# Mutating a minibinder against an archaeal lipoate--protein ligase

The target is lipoate--protein ligase from Candidatus Bathyarchaeota archaeon, or possibly one domain of it.

Target sequence: MKIRALDLLKGGKKLGRAVYKVKGGKLIKVQLTSEDKKIKSIKIMGDFFLHPEEVIDDIEQTLEGHLLDEQELSRLIREVLASKKAVSLGVSPEDFARCIMMAGEKNE

Starting binder, 77 residues: PIYYFRWEDGTPATEKDTRIASRALNRKLKEKGISADDVVKVTLRPLDEQGNDAYVEYELKSGRKMLALIENWKELQ

A model of the two together, with the target as the first chain:
Amino acid sequence: MKIRALDLLKGGKKLGRAVYKVKGGKLIKVQLTSEDKKIKSIKIMGDFFLHPEEVIDDIEQTLEGHLLDEQELSRLIREVLASKKAVSLGVSPEDFARCIMMAGEKNE
Amino acid sequence: PIYYFRWEDGTPATEKDTRIASRALNRKLKEKGISADDVVKVTLRPLDEQGNDAYVEYELKSGRKMLALIENWKELQ
Repeated sequence: MKIRALDLLKGGKKLGRAVYKVKGGKLIKVQLTSEDKKIKSIKIMGDFFLHPEEVIDDIEQTLEGHLLDEQELSRLIREVLASKKAVSLGVSPEDFARCIMMAGEKNE
Repeated sequence: PIYYFRWEDGTPATEKDTRIASRALNRKLKEKGISADDVVKVTLRPLDEQGNDAYVEYELKSGRKMLALIENWKELQ
């Protein structure tokens, strides 16, 4: 199978969004762009407790360039939270990762 | 504080919708210790197609965007 230049350009960048209601009344919203199944840019918003709030920027920056892989994303988020001694209430690294995967492209 | 809510498509929220959303937002701001004066933009969005829940997207002077969930939106109408 040959890859045409137009197919690479068309399929190279994708914009995705998801809003995920976590059990217990918290909300995560993700907007991302991806290329070759890797996160190119990501913004994470929500109705959750994260202290210090600036850690969300650290999470976003850490995830750039990584594959859309639920387990790996969860691991990376957990490591950032631990290294920053952050407090997250009502949402888990797994919840963030799930919402990110939802925002990424899904095959149906 | 008085907010000018609009839906994602730019449609102005009704007075009733604005009252409900403002109350939810003010409660969230109090919980987080955020002054209403720091809120520069608010948008109202349905969470699902049926409108059972909704949420506010609010932007602070810092540029940070945050959310406030409005559970049971349809029932509050």

The structures and binding effects described here, however plausible, are computed rather than measured.

## R64->K

According to the prediction, the R64->K mutant binds the target worse than the starting design. R64, on the binder's third strand, forms a salt bridge with D57 in a target helix. Lysine keeps the charge but pairs with target E53 instead, and the neighboring binder K65 loses its packing on target M45. Arginine's longer reach and broad guanidinium group may suit D57 better. The starting design remains the incumbent, the best so far.

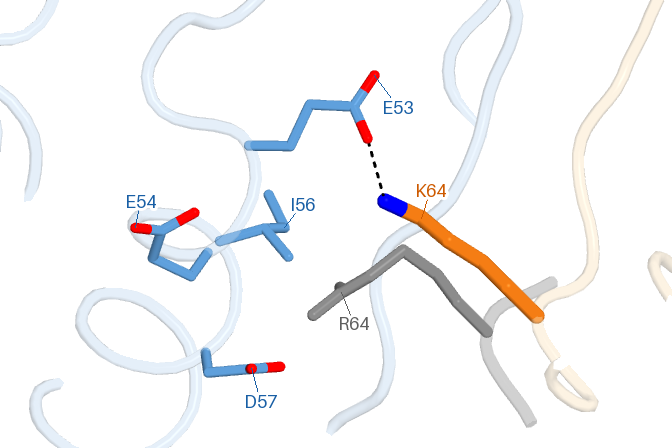
R64->K beside target E53, E54, I56 and D57, with the old side chain gray, the new one orange and the target's residues blue. Here and below, any dashes link polar atoms that lie close in one sampled model; the text follows the consensus of the predictions, so the two can differ.

## L47->V

Next comes L47->V, and the predicted call is enhanced binding. The leucine, in a binder loop, lies against target V19, K21 and L27, whereas valine reaches only L27. Other binder residues make new contacts, though: D53 packs against target K21, Y55 against K29, and L69 against L27. The smaller side chain plausibly lets its neighbors settle closer to the target's strands. This mutant becomes the incumbent, and V47 is carried forward.

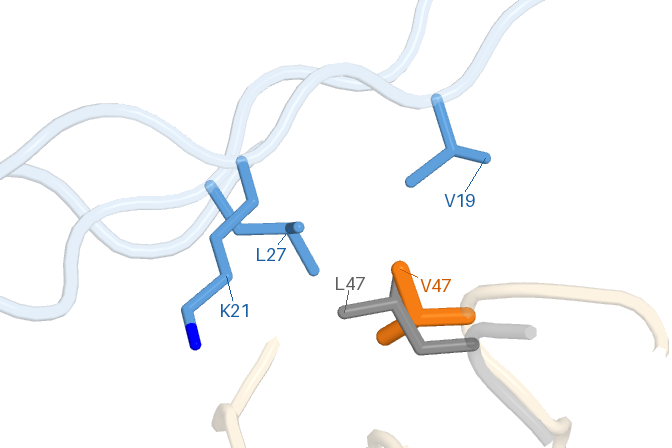
L47->V with target V19, K21 and L27.

## L67->Q

L67->Q is predicted to impair binding, and by a large margin. L67, on the binder's third strand, nestles among target L27, K29, M45 and G46, and its main chain hydrogen-bonds to that of G46. Glutamine yields no reliable model of the complex, so its contacts are unknown. A polar amide is presumably a poor match for a site lined largely by hydrocarbon.

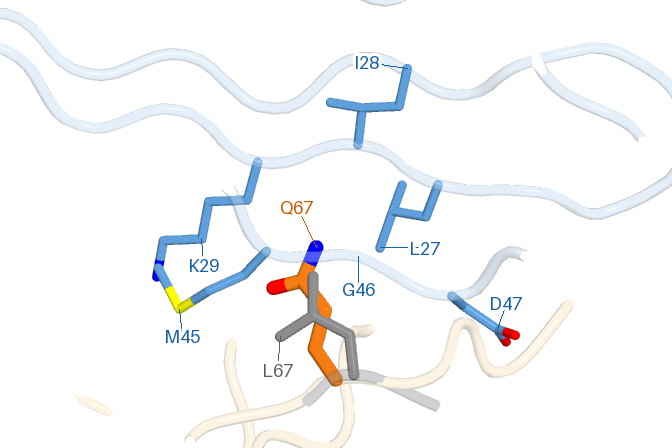
L67->Q laid onto the incumbent's pose, with target L27, K29, M45, G46 and D47.

## L69->Y

Following L69->Y, predicted binding is reduced. Binder L69, further along the same strand, rests on target G25, L27 and D47, with a hydrogen bond from its backbone to D47. Tyrosine keeps all of this and also packs against and hydrogen-bonds to target K21. However, binder D53 and E71 lose their packing on K21, and L67 loses its contact with target K29. The ring seems to win its new contacts at its neighbors' expense.

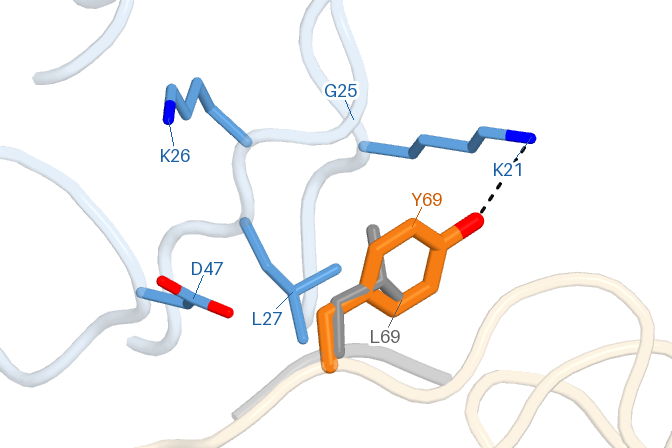
L69->Y with target K21, G25, K26, L27 and D47.

## L67->I

The predicted effect of L67->I is weaker binding. Isoleucine still touches target K29, M45 and G46, but gives up the contact with L27 and the main-chain hydrogen bond to G46. Binder K32, on the first helix, also loses its hydrogen bond to the backbone of target F48. Since the two side chains are isomers, shape is the likely issue: branching next to the backbone may hold the binder's strand slightly away from the target.

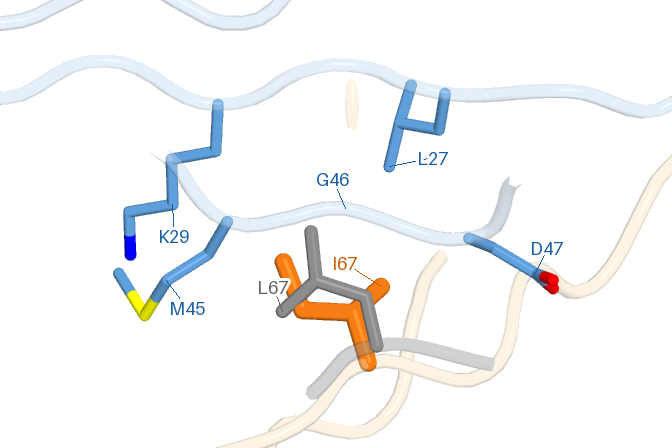
L67->I with target L27, K29, M45, G46 and D47.

## D53->N

Following D53->N, computed affinity falls sharply relative to the incumbent. D53 sits in a binder loop, where it lies against target K21 and forms a salt bridge with it. Asparagine is almost the same size but neutral, and the mutant finds no convincing binding mode. So large an effect from so small a change suggests that the negative charge matters here.

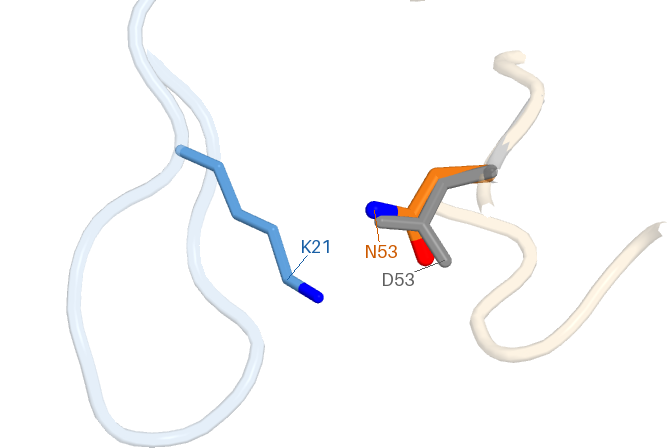
D53->N laid onto the incumbent's pose, next to target K21.

## L69->R

According to the prediction, the L69->R mutant binds far worse than the incumbent. The leucine's snug contact with target G25, L27 and D47 gives way to a complex too uncertain to interpret. Arginine might in principle pair with D47, but it also brings a long, positive side chain near target K21 and K26, and both its bulk and its charge could count against it.

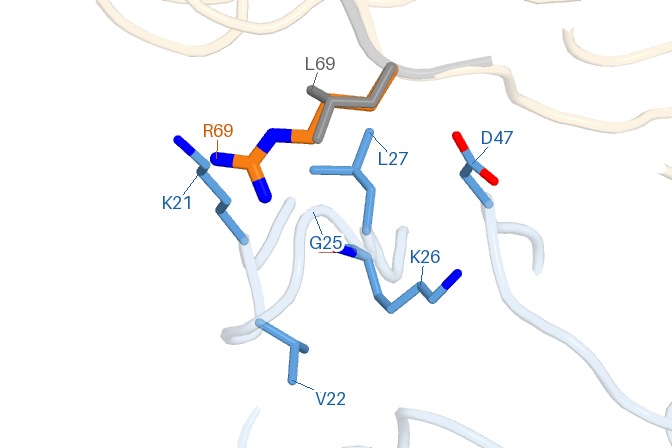
L69->R laid onto the incumbent's pose, with target K21, G25, K26, L27 and D47.

## L67->P

For L67->P, the predicted call is greatly reduced binding, and no dependable placement on the target emerges. Proline has no amide hydrogen and fits badly within a strand, so it probably disrupts the main-chain pairing with target G46. Its small ring is also unlikely to fill the leucine's space among target L27, K29 and M45.

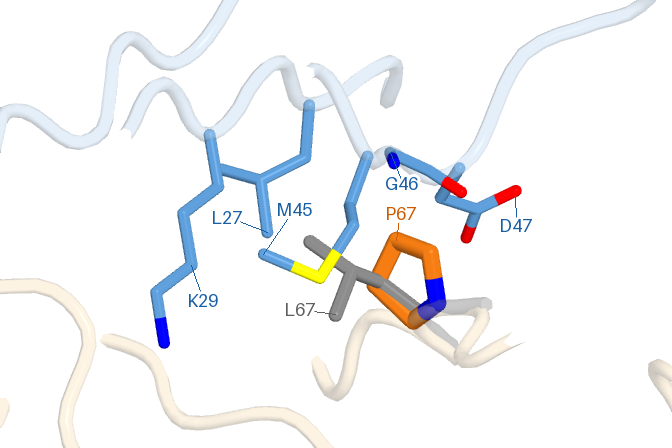
L67->P laid onto the incumbent's pose, with target L27, K29, M45, G46 and D47.

## D53->Y

D53->Y is a probable severe impairment, and the model cannot dock the mutant with any certainty. An aromatic ring can lie along a lysine side chain, but it cannot reproduce the aspartate's salt bridge to target K21. Asparagine and tyrosine differ greatly in size and fare alike, which points to the lost charge as the common cause.

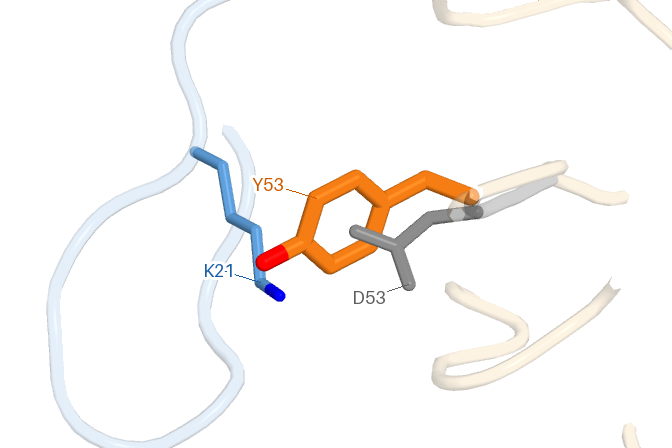
D53->Y laid onto the incumbent's pose, next to target K21.

## L69->S

Following L69->S, predicted binding is much reduced. Serine keeps the backbone hydrogen bond to target D47, adds another to the same residue and still touches L27, but the packing on G25 and D47 goes. Binder L67 loses contact with target L27 and K29. On the first helix, binder K28 trades its salt bridge with D47 for a hydrogen bond to that residue's backbone, ending up near the like charge of target K26.

The added polar contacts apparently cannot replace leucine's nonpolar bulk. Taken with tyrosine and arginine, this suggests that the site prefers a medium-sized aliphatic group.

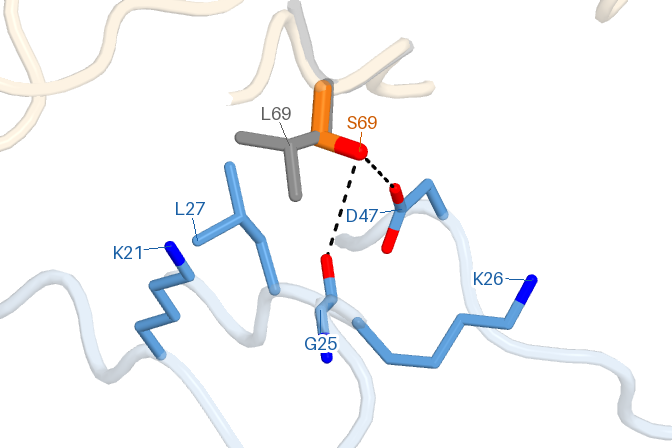
L69->S with target K21, G25, K26, L27 and D47.

## R64->E

The expected effect of R64->E is much weaker binding, with no trustworthy structure for the complex. The mutation removes the salt bridge to target D57 and puts a carboxylate opposite a helix that also carries E53 and E54. Repulsion from that acidic patch would readily add to the cost of losing the arginine.

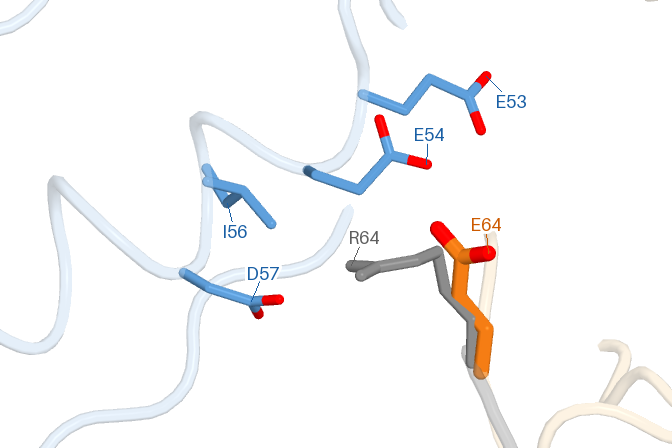
R64->E laid onto the incumbent's pose, with target E53, E54, I56 and D57.

## A68->P

Following A68->P, modelled affinity drops steeply, and the binder's position on the target becomes uncertain. Binder A68 only grazes target D47, so lost side-chain contact hardly explains this. It does, however, sit in the third strand between L67 and L69, whose backbones hydrogen-bond to target G46 and D47. Proline probably distorts this stretch, or the binder's own sheet.

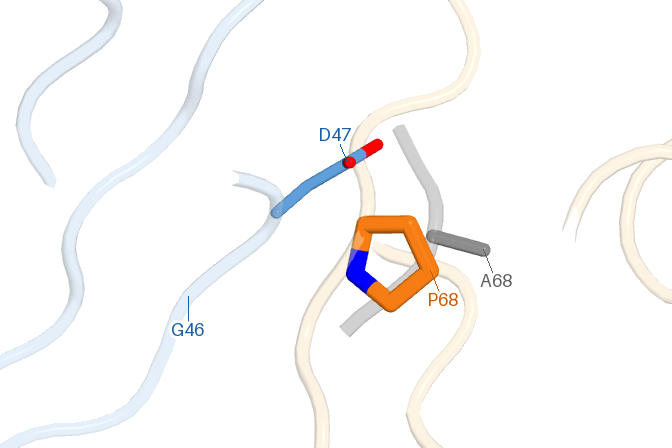
A68->P laid onto the incumbent's pose, with target G46 and D47.

## E57->Y

According to the prediction, the E57->Y mutant binds much more poorly than the incumbent. E57, on the binder's second strand, forms a salt bridge with target K29, whose side chain also contacts binder Y55 and L67. With tyrosine, no well-defined complex results. Either the missing charge or crowding by the ring could be responsible, and this mutant alone cannot separate the two.

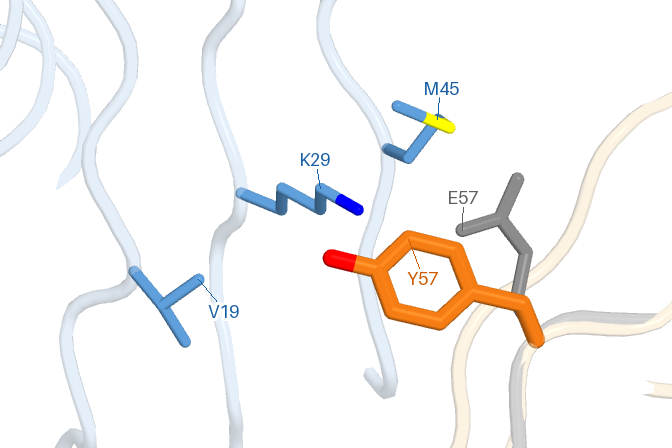
E57->Y laid onto the incumbent's pose, with target V19, K29 and M45.

## R64->K alongside V47

R64->K comes up again, now in the binder carrying V47, and the predicted call is greatly reduced binding. Earlier, lysine switched from target D57 to E53; here it gives no credible docked structure at all. The contacts do not explain why the penalty is larger. Both results nonetheless suggest that a positive charge alone does not stand in for arginine.

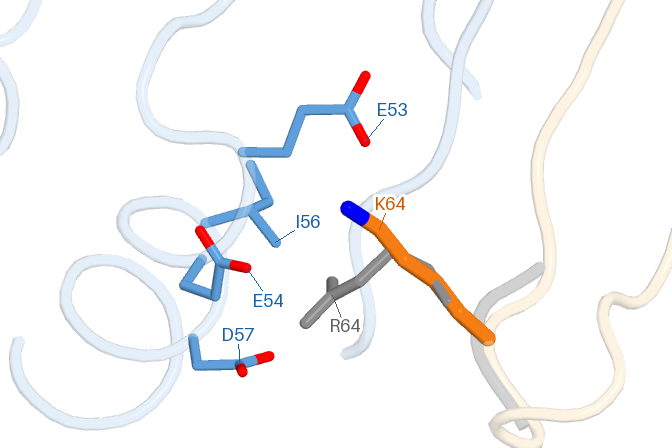
R64->K laid onto the incumbent's pose, with target E53, E54, I56 and D57.

## E71->W

E71->W is a probable major impairment. E71, in the binder loop after the third strand, packs on target K21 and shares the job of neutralizing it with binder D53. The tryptophan mutant cannot be placed reliably. Losing the salt bridge is a reasonable explanation, as at position 53, though the bulky indole may also fit badly near target G25 and K26.

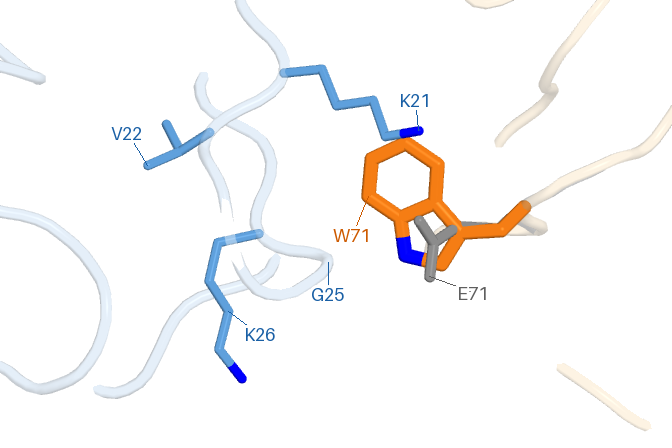
E71->W laid onto the incumbent's pose, with target K21, V22, G25 and K26.

## L67->K

Following L67->K, predicted binding is drastically reduced, and the complex is left unresolved. Lysine has a hydrocarbon stem, but its charged tip would enter the space the leucine occupies between target L27 and M45, right beside the positive K29. Along with glutamine, isoleucine and proline, it suggests a site that selects for both hydrophobicity and leucine's particular shape.

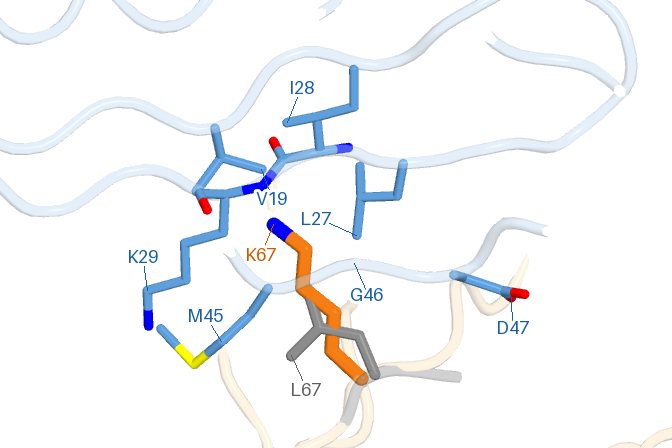
L67->K laid onto the incumbent's pose, with target L27, K29, M45, G46 and D47.

## E57->A

The predicted effect of E57->A is far weaker binding, again without a believable bound structure. Alanine removes the salt bridge to target K29 and is too small to crowd anything. That makes the missing carboxylate the simplest explanation for both this mutant and the tyrosine one. Without it, K29 would also lose an acid that offsets the like charge of nearby binder R45.

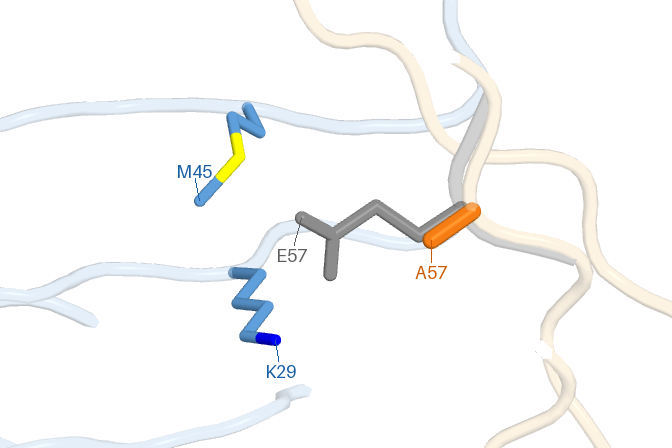
E57->A laid onto the incumbent's pose, with target K29 and M45.

## K65->T

Following K65->T, computed affinity increases relative to the incumbent. Binder K65, on the third strand, packs against target M45 and makes no salt bridge. Threonine keeps that packing, and nothing else changes in the contacts, so they do not explain the gain. Threonine favors strand conformations and is less flexible than lysine, which may steady the segment carrying binder R64 and L67. This mutant becomes the incumbent, with T65 joining V47.

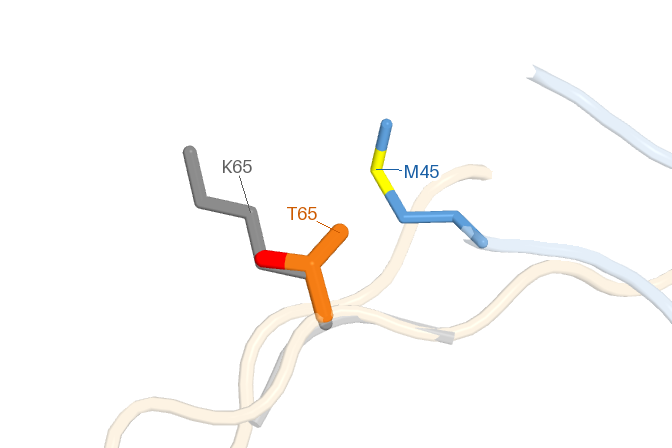
K65->T next to target M45.

## K41->R

According to the prediction, the K41->R mutant binds about as well as the incumbent. Position 41 is on the binder's first strand, and neither side chain makes a consistent contact with the target. Binder K28 loses its packing on target D47, with no evident consequence. A neutral result is reasonable for a conservative swap away from the interface, and K41 stays.

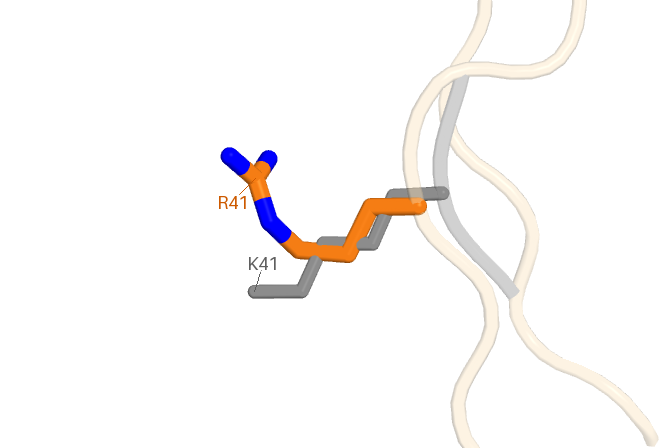
K41->R, with no target residue close enough to be drawn.

## The resulting design and the target's preferences

The best design overall is L47->V + K65->T, which is predicted to bind far better than the starting binder and has a confidently modelled interface.

Final sequence: PIYYFRWEDGTPATEKDTRIASRALNRKLKEKGISADDVVKVTLRPVDEQGNDAYVEYELKSGRTMLALIENWKELQ

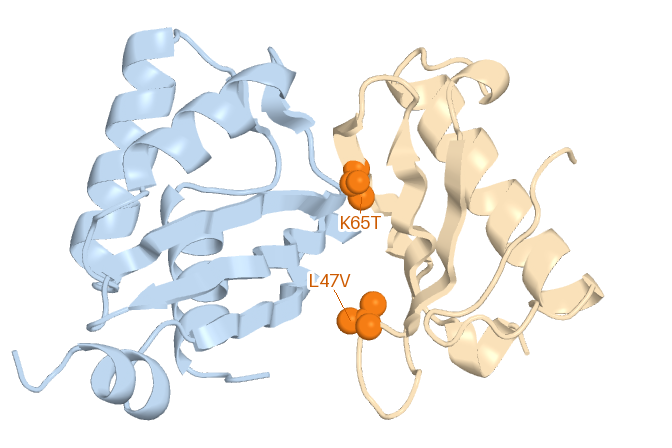
The whole final complex, with the target pale blue, the binder pale orange and the side chains that differ from the start as orange spheres.

The predictions favor a nonpolar center on an undistorted third strand. Binder L67 fits among target L27, K29 and M45 and pairs its main chain with G46, while L69 covers G25, L27 and D47. Leucine is preferred over everything tried at both positions. Beside them, more compact side chains are favored: valine at 47, against target L27, and threonine at 65, against target M45.

Around that center, the predictions favor matched charges. Target K21 wants the acids at binder 53 and 71, target K29 wants the glutamate at 57, and target D57 is best served by arginine at 64. Binder Y55 packs on target V19, L27 and K29 and hydrogen-bonds to K29, while binder K28 and K32 form salt bridges with target D47 and E53. These positions remain untested, as does binder R45, which sits near the like charges of target R17 and K29.

The changes to avoid, on these predictions, are proline at binder 67 or 68, polar or charged groups in place of L67 or L69, isoleucine at 67, tyrosine at 69, loss of the acid at 53, 57 or 71, and lysine or glutamate at 64.